Mutations in an antibody Fv designed against archaeal SRP19

The target was the signal recognition particle 19 kDa protein (SRP19) from Archaea: MRITLYSEYFNEKNSRRLGRKINQKAAKNFTNEKLESILRDLKINFSTRKGAYPRTFYNESVIYDIESEIRKSSLIKIIERRLS

The starting Fv, with its heavy chain (HC) and light chain (LC) each numbered sequentially, was: VH: QVQLVQSGAEVAKPGTSVKLSCKASGYTFTSYFMQWVKQRPGQGLEWIGTIYPGDGDTGYAQKFQGKATLTADKSSKTVYMHLSSLASEDSAVYYCARGFQTPIGSMAYWGQGTSVTVSS VL: DIVMTQSHLSMSTSLGDPVSITCKASQDVFDLLAWYQQKPGQSPRRLIYSADTRSIGVPDRFTGSGAGTDFTFTISSVQAEDLAVYYCQQSLETTITFGGGTKLEIK

Predicted complex (target, then binder):
Amino acid sequence: MRITLYSEYFNEKNSRRLGRKINQKAAKNFTNEKLESILRDLKINFSTRKGAYPRTFYNESVIYDIESEIRKSSLIKIIERRLS
Amino acid sequence: QVQLVQSGAEVAKPGTSVKLSCKASGYTFTSYFMQWVKQRPGQGLEWIGTIYPGDGDTGYAQKFQGKATLTADKSSKTVYMHLSSLASEDSAVYYCARGFQTPIGSMAYWGQGTSVTVSS
Amino acid sequence: DIVMTQSHLSMSTSLGDPVSITCKASQDVFDLLAWYQQKPGQSPRRLIYSADTRSIGVPDRFTGSGAGTDFTFTISSVQAEDLAVYYCQQSLETTITFGGGTKLEIK
Repeated sequence: MRITLYSEYFNEKNSRRLGRKINQKAAKNFTNEKLESILRDLKINFSTRKGAYPRTFYNESVIYDIESEIRKSSLIKIIERRLS
Repeated sequence: QVQLVQSGAEVAKPGTSVKLSCKASGYTFTSYFMQWVKQRPGQGLEWIGTIYPGDGDTGYAQKFQGKATLTADKSSKTVYMHLSSLASEDSAVYYCARGFQTPIGSMAYWGQGTSVTVSS
Repeated sequence: DIVMTQSHLSMSTSLGDPVSITCKASQDVFDLLAWYQQKPGQSPRRLIYSADTRSIGVPDRFTGSGAGTDFTFTISSVQAEDLAVYYCQQSLETTITFGGGTKLEIK
């Protein structure tokens, strides 16, 4: 499966309306380095690109392009748990 | 076609060791986790551990720490499981099974199993 | 470790009848749950993964449902070839655990 993750999904400063997809406690521990470490520990290959998250154009974001056997919703929940 | 072909049945004495093999074909050997599962006669499935042949990374169930050791040979596309200090409770069928490209997930492909019998 | 519980060690059914096998996780595993069939003398075969997705070549009579901690595996019309032990397995953590198995028997 091809999955796109936006760093906004994990940013504590974003409301869920602005694209945060994990609880705020877990988001407090987020950095792009921690996400990349989690993906490497899961042996997930990814590439990165710079772009705006579709719901806001004022915040810089990192976009992760991923090939995964895990559903996107489940992968986000796994990342949330590992950030907690 | 994904295939996992396991080594033949083993009969061993208590206190000795045995090395089981699982030869893989039909997929990129270094890109998928290989799981190992124990099943005693008439009993359920019990996870032993996993290896990622790409870098040799391993993980074990606590019960099998020090009992089982997983290694991989990339050139022969073979995973090995070494069982040490054999006892009667080690008598079982041992399966290798291919997992996901991640350390989590399920096992779509299974070897035929290797029977280990520990007898005095 | 996440403990997976199958409350019935065995179940009896008649050919053509539906049957449901349950599995309970000791903590939330989301939809990361698989079901295996093991016929006598054979290796396990994965039937369902991600709680509800059939593996390739698995007949439509096999279905899975549930999320979180409570999961159900259903055979809509039992065939003679379905006599087996059925195991659930959580796939959330790197430490994999299986349920104890449920043996399906025909009256």

All structures and binding outcomes were predicted by computer, and none was measured.

The first mutant combined I to K at HC position 104 with T to D at LC position 53, and the result was a large loss in predicted binding relative to the starting design, the initial parent. In the parent, HC I104 in CDR-H3 lay against target I70 and I78, and LC T53 in CDR-L2 hydrogen-bonded to target R71. The mutant could not be placed reliably, so neither mutation could be singled out.

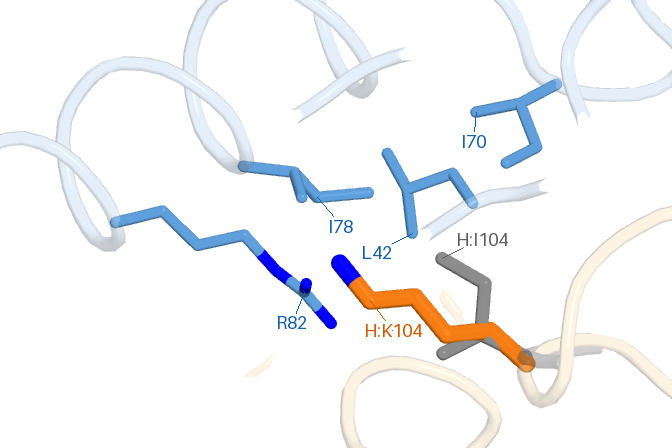
I to K at HC position 104, overlaid on the parent's pose near target L42, I70, I78 and R82, with the old side chain gray, the new one orange and target residues blue. The close-ups each come from a single predicted structure, whose polar contacts are dashed; the text counts only contacts that most of the models share.

Changing D to N at LC position 31 and S to R at LC position 50 seemed to hurt predicted binding severely. LC D31 in CDR-L1 had formed a salt bridge with target R71 and a hydrogen bond with S74, while the LC S50 backbone also bonded to R71. No dependable pose emerged, but removing a negative charge and adding a positive one plausibly repelled this arginine.

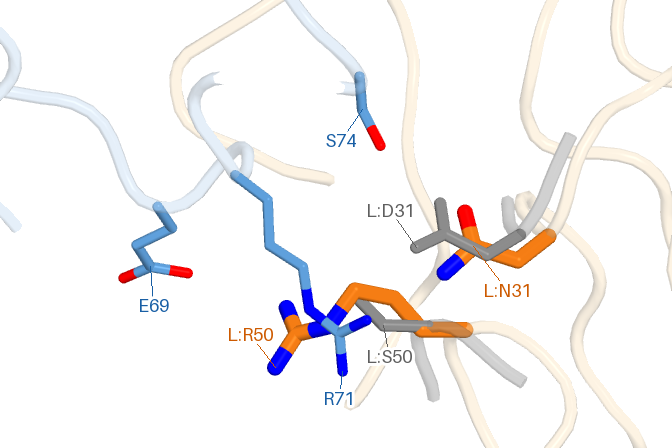
D to N at LC position 31 and S to R at LC position 50, with target E69, R71 and S74.

Predicted affinity following Y to F at HC position 52 and T to Y at LC position 94 turned out lower. HC Y52 in CDR-H2 had rested on target K43, and LC T94 in CDR-L3 had no consistent partner. The mutations removed a hydroxyl at one site and added bulk at the other, but the uncertain pose left the loss unexplained.

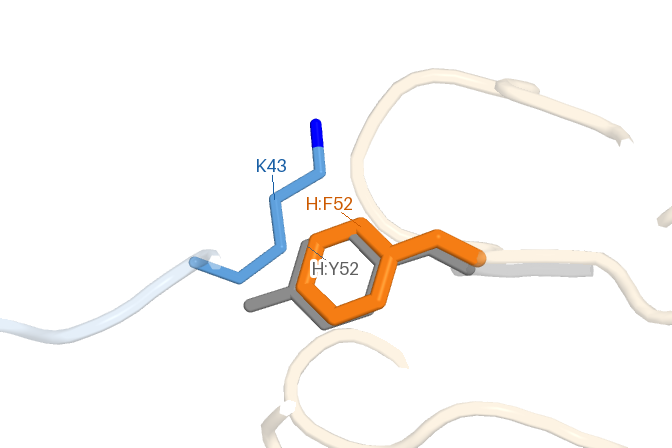
Y to F at HC position 52, with target K43.

Binding was next modelled for Q to Y at LC position 27 with E to Y at LC position 93, and it fell far below the parent's. Both original residues had engaged helical target R81, LC Q27 by a hydrogen bond and LC E93 by a salt bridge. The mutant's placement was unresolved, although neutral, bulky rings were probably poor substitutes for these polar partners.

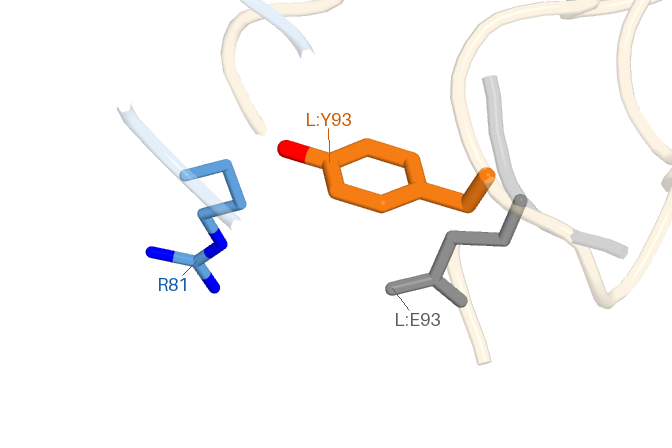
E to Y at LC position 93, with target R81.

The change of T to H at HC position 102, with F to L at LC position 30, appeared to help predicted binding. The histidine kept the threonine's packing on target I44 and I70, and added packing and a hydrogen bond with strand residue S68. The phenylalanine had touched target K77, whereas the leucine lay along the helix against S74, K77, I78 and R81. Either broader fit could have accounted for the gain.

Elsewhere, LC D28 gained a salt bridge with target R81, and HC D57 and P103 replaced HC Y52 in packing on target K43. HC Q101 lost its backbone bond to target E69, and HC I104 left target I78. This mutant became the parent.

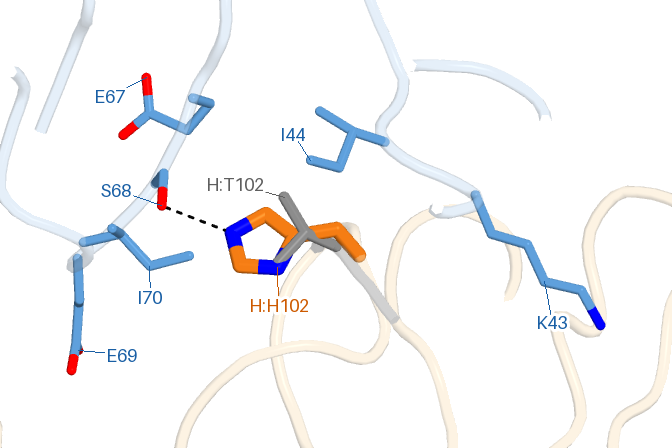
T to H at HC position 102, with the earlier binder overlaid on the new pose beside target K43, I44, E67, S68, E69 and I70.

Expected affinity after F to L at HC position 33 and L to R at LC position 30 was much lower. HC F33 in CDR-H1 had supported target K43, and LC L30 had covered the helix. No trustworthy pose was found. The smaller leucine may have supported the lysine less well, and the arginine would have brought positive charge near target K77 and R81.

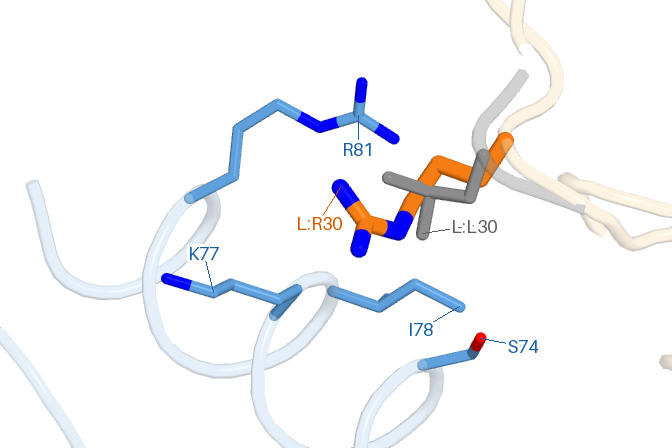
L to R at LC position 30, with target S74, K77, I78 and R81.

Pairing the same L to R at LC position 30 with D to N at LC position 28 gave a large predicted loss against the parent. LC D28 had held target R81 through a backbone hydrogen bond and a salt bridge, and asparagine could not supply the charge. The pose was again uncertain. The arginine shared by both mutants suggested that this basic helix disfavored positive charge, though it was never tested alone.

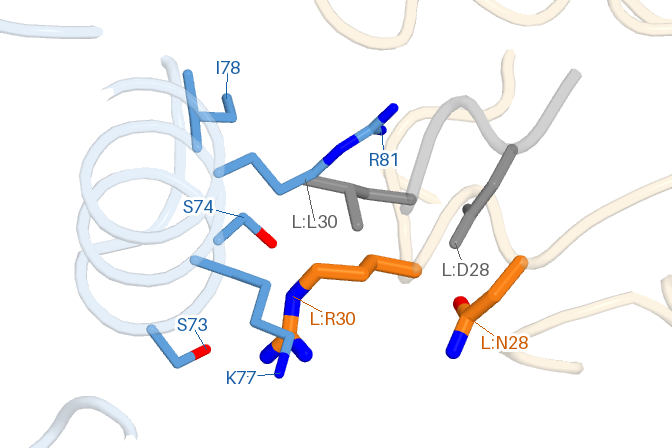
L to R at LC position 30 and D to N at LC position 28, with target S73, S74, K77, I78 and R81.

Replacing L with Y at LC position 32 and L with F at LC position 92 seemed to do considerable harm to modelled binding. In this parent the leucines met target I70 and I78, respectively. The mutant had no clear binding mode, and the larger, rigid rings may have crowded this hydrophobic patch.

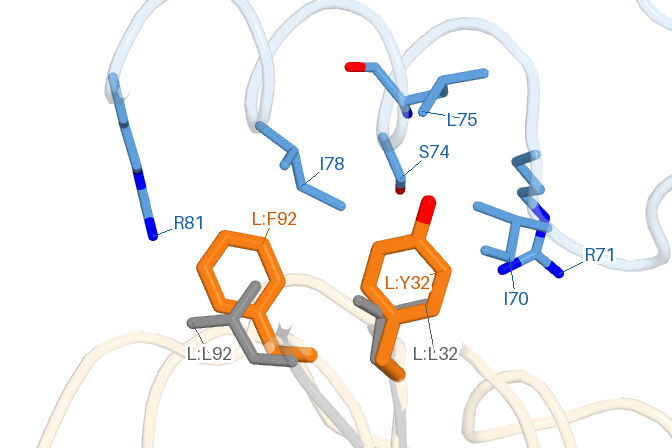
L to Y at LC position 32 and L to F at LC position 92, overlaid on the parent's pose near target I70, R71, S74, L75, I78 and R81.

Predicted affinity with Y to L at HC position 52 and F to Y at HC position 100 came out higher. The leucine gave up the hydrogen bond that HC Y52 had by then formed with target N45, and found no lasting contact. HC Y100 in CDR-H3 lay against target E69 as the phenylalanine had. Its hydroxyl may have suited the polar surroundings, but the contacts did not explain the gain. Both mutations were carried forward.

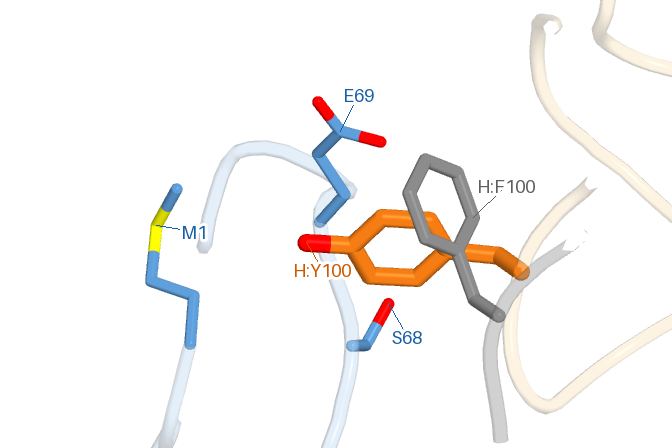
F to Y at HC position 100, with target M1, S68 and E69.

For Y to K at HC position 100 with H to Q at HC position 102, the result was a loss in computed binding relative to the parent. The lysine retained packing on target E69 and added a salt bridge to it, and HC D55 gained one with target K43. The glutamine kept target I44 but lost I70 and both the packing and hydrogen bond with S68. The new charge pairs apparently did not make up for the missing rings.

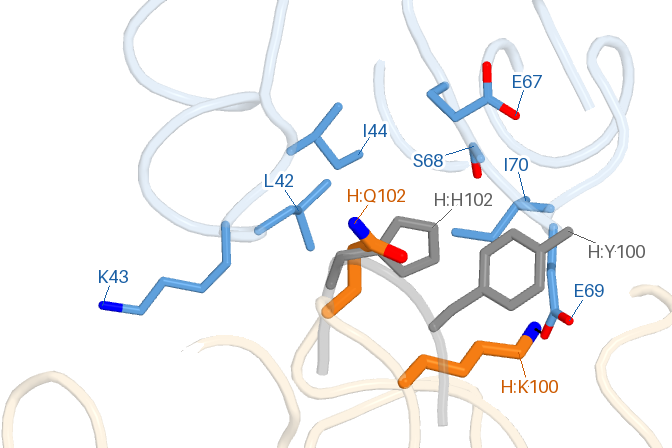
H to Q at HC position 102 and Y to K at HC position 100, with target L42, K43, I44, E67, S68, E69 and I70.

The Y to R change at HC position 100, with D to Q at LC position 31, appeared to hurt predicted binding greatly. The arginine exchanged packing on target E69 for a salt bridge. The glutamine only grazed target R71, losing the aspartate's salt bridge there and its hydrogen bond to S74.

Contacts also shifted toward the neighboring target loop: HC L52 and D55 engaged K43, and HC H102 bonded to the L42 backbone. Meanwhile HC H102, HC I104 and LC D28 lost their packing or charge pairing with target S68, I70 and R81, respectively. Losing LC D31 may therefore have loosened the wider interface, although the arginine could also have contributed.

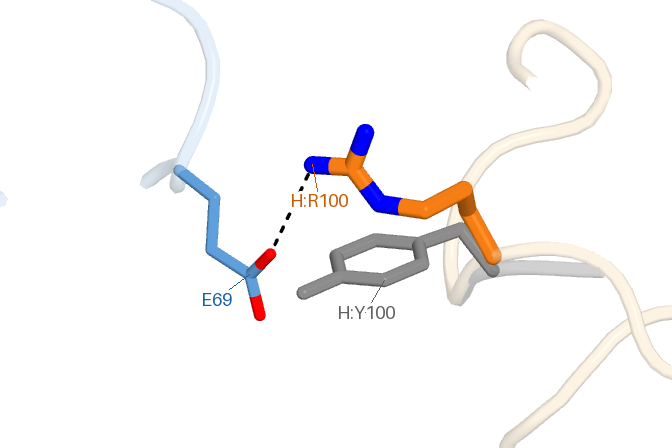
Y to R at HC position 100, with the parent overlaid on the new pose beside target E69.

Modelled affinity following Q to K at HC position 101 and I to K at HC position 104 turned out higher. The glutamine had only brushed target K43, N45 and E67, whereas HC K101 packed on strand residue E67 and formed a salt bridge with it. HC K104 preserved the contact with target I70, presumably through its hydrocarbon stem. HC Y100 gained a hydrogen bond to the target M1 backbone, HC H102 gained packing and a bond to the backbone at target E69, and LC D28 lost its backbone bond to target R81.

The new salt bridge was a likely, though not isolated, contributor. Lysine was tolerated at HC position 104 here, suggesting that the first mutant's loss arose from LC D53 or from its different background. This mutant became the parent.

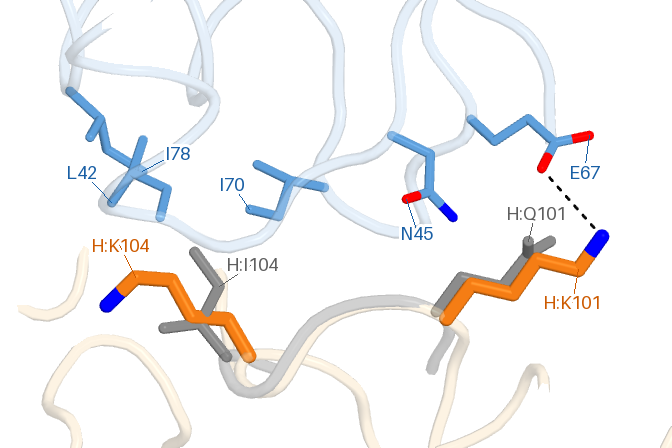
Q to K at HC position 101 and I to K at HC position 104, with target L42, N45, E67, I70 and I78.

Binding was predicted for H to T at HC position 102 with Y to H at LC position 49, and showed a steep loss relative to the parent. The restored threonine reached only target I44, giving up the histidine's contacts with S68, E69 and I70. LC H49, in the framework, lost the tyrosine's packing on target E69, and LC S50 lost its bond to that residue's backbone. HC K104 now touched target L42 and came close to the like-charged R82. A weakened hold around target E69 probably underlay the drop.

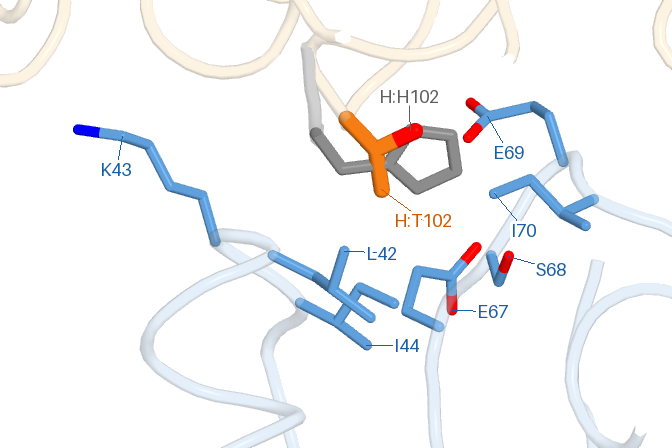
H to T at HC position 102, with target L42, K43, I44, E67, S68, E69 and I70.

Mutating K to Y at HC position 101 and S to D at HC position 106 seemed to hurt expected binding badly. HC K101 had paired with target E67, and HC S106 in CDR-H3 had hydrogen-bonded to target E69 through both backbone and side chain. The model settled on no pose, but the mutations removed a complementary charge and would have set an acid beside a glutamate.

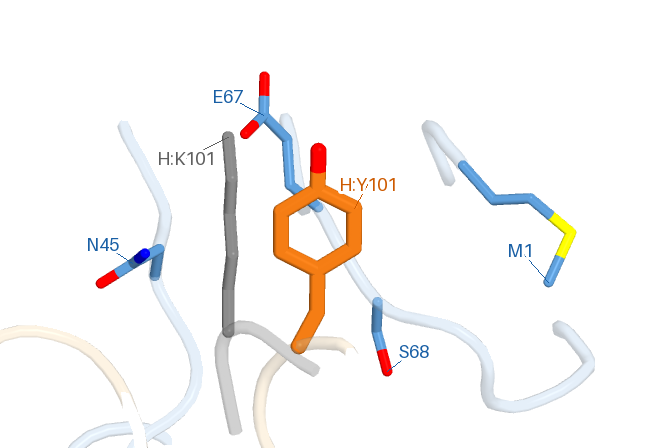
K to Y at HC position 101, with target M1, N45, E67 and S68.

Predicted affinity after S to D at LC position 50 and D to N at LC position 52 was far lower. LC S50 had linked the target E69 backbone and R71 by hydrogen bonds, and LC D52 had formed a salt bridge with R71. The mutant's position was indeterminate. Moving the acid plausibly broke that bridge and brought negative charge too near target E69.

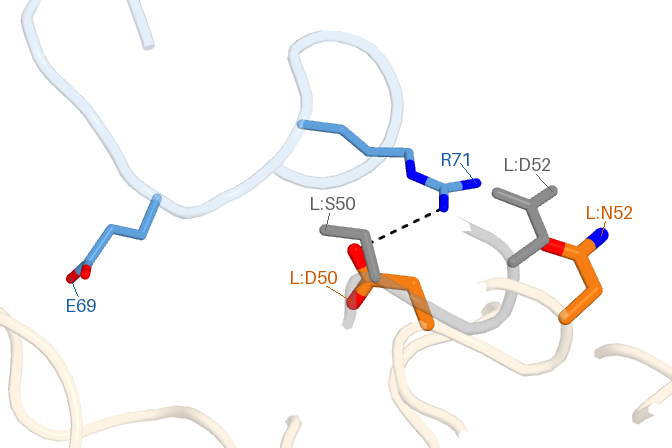
S to D at LC position 50 and D to N at LC position 52, with target E69 and R71.

The best design carried HC L52, Y100, K101, H102 and K104, together with LC L30. It was predicted to bind far better than the starting design, with moderate confidence in the modelled interface. Its sequence was: VH: QVQLVQSGAEVAKPGTSVKLSCKASGYTFTSYFMQWVKQRPGQGLEWIGTILPGDGDTGYAQKFQGKATLTADKSSKTVYMHLSSLASEDSAVYYCARGYKHPKGSMAYWGQGTSVTVSS VL: DIVMTQSHLSMSTSLGDPVSITCKASQDVLDLLAWYQQKPGQSPRRLIYSADTRSIGVPDRFTGSGAGTDFTFTISSVQAEDLAVYYCQQSLETTITFGGGTKLEIK

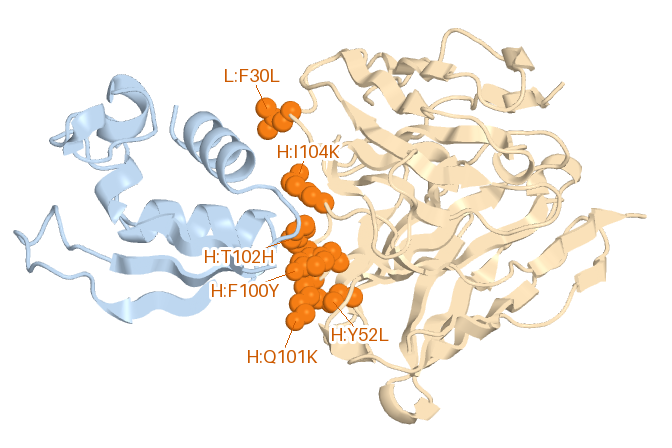
The final complex, with the target pale blue, the binder pale orange and side chains that differ from the start as orange spheres.

Overall, the predictions favored a binder that matched the charges along target E67 to R71 and laid compact hydrophobic residues on the adjoining helix. The acidic end was best served by lysine at HC 101 against target E67, and by HC Y100, HC S106, LC R46, LC Y49 and LC S50 around target E69. Histidine at HC 102 spanned target I44 and S68 to I70. The basic target residues favored acids: LC D31 and D52 at R71, supported by LC T53; LC D28 at R81; and HC D57 at K43, alongside packing from HC F33 and P103. Leucines at LC 30, 32 and 92, with HC K104, covered target I70 and the helix face around I78.

The predictions disfavored neutralizing the acids facing target R71 or R81, placing arginine at LC 30 or 50, adding acids beside target E69, enlarging LC 32 and 92 to aromatics, and replacing the rings at HC 100 and 102. Because every mutant carried paired mutations, these preferences at individual positions remained inferences.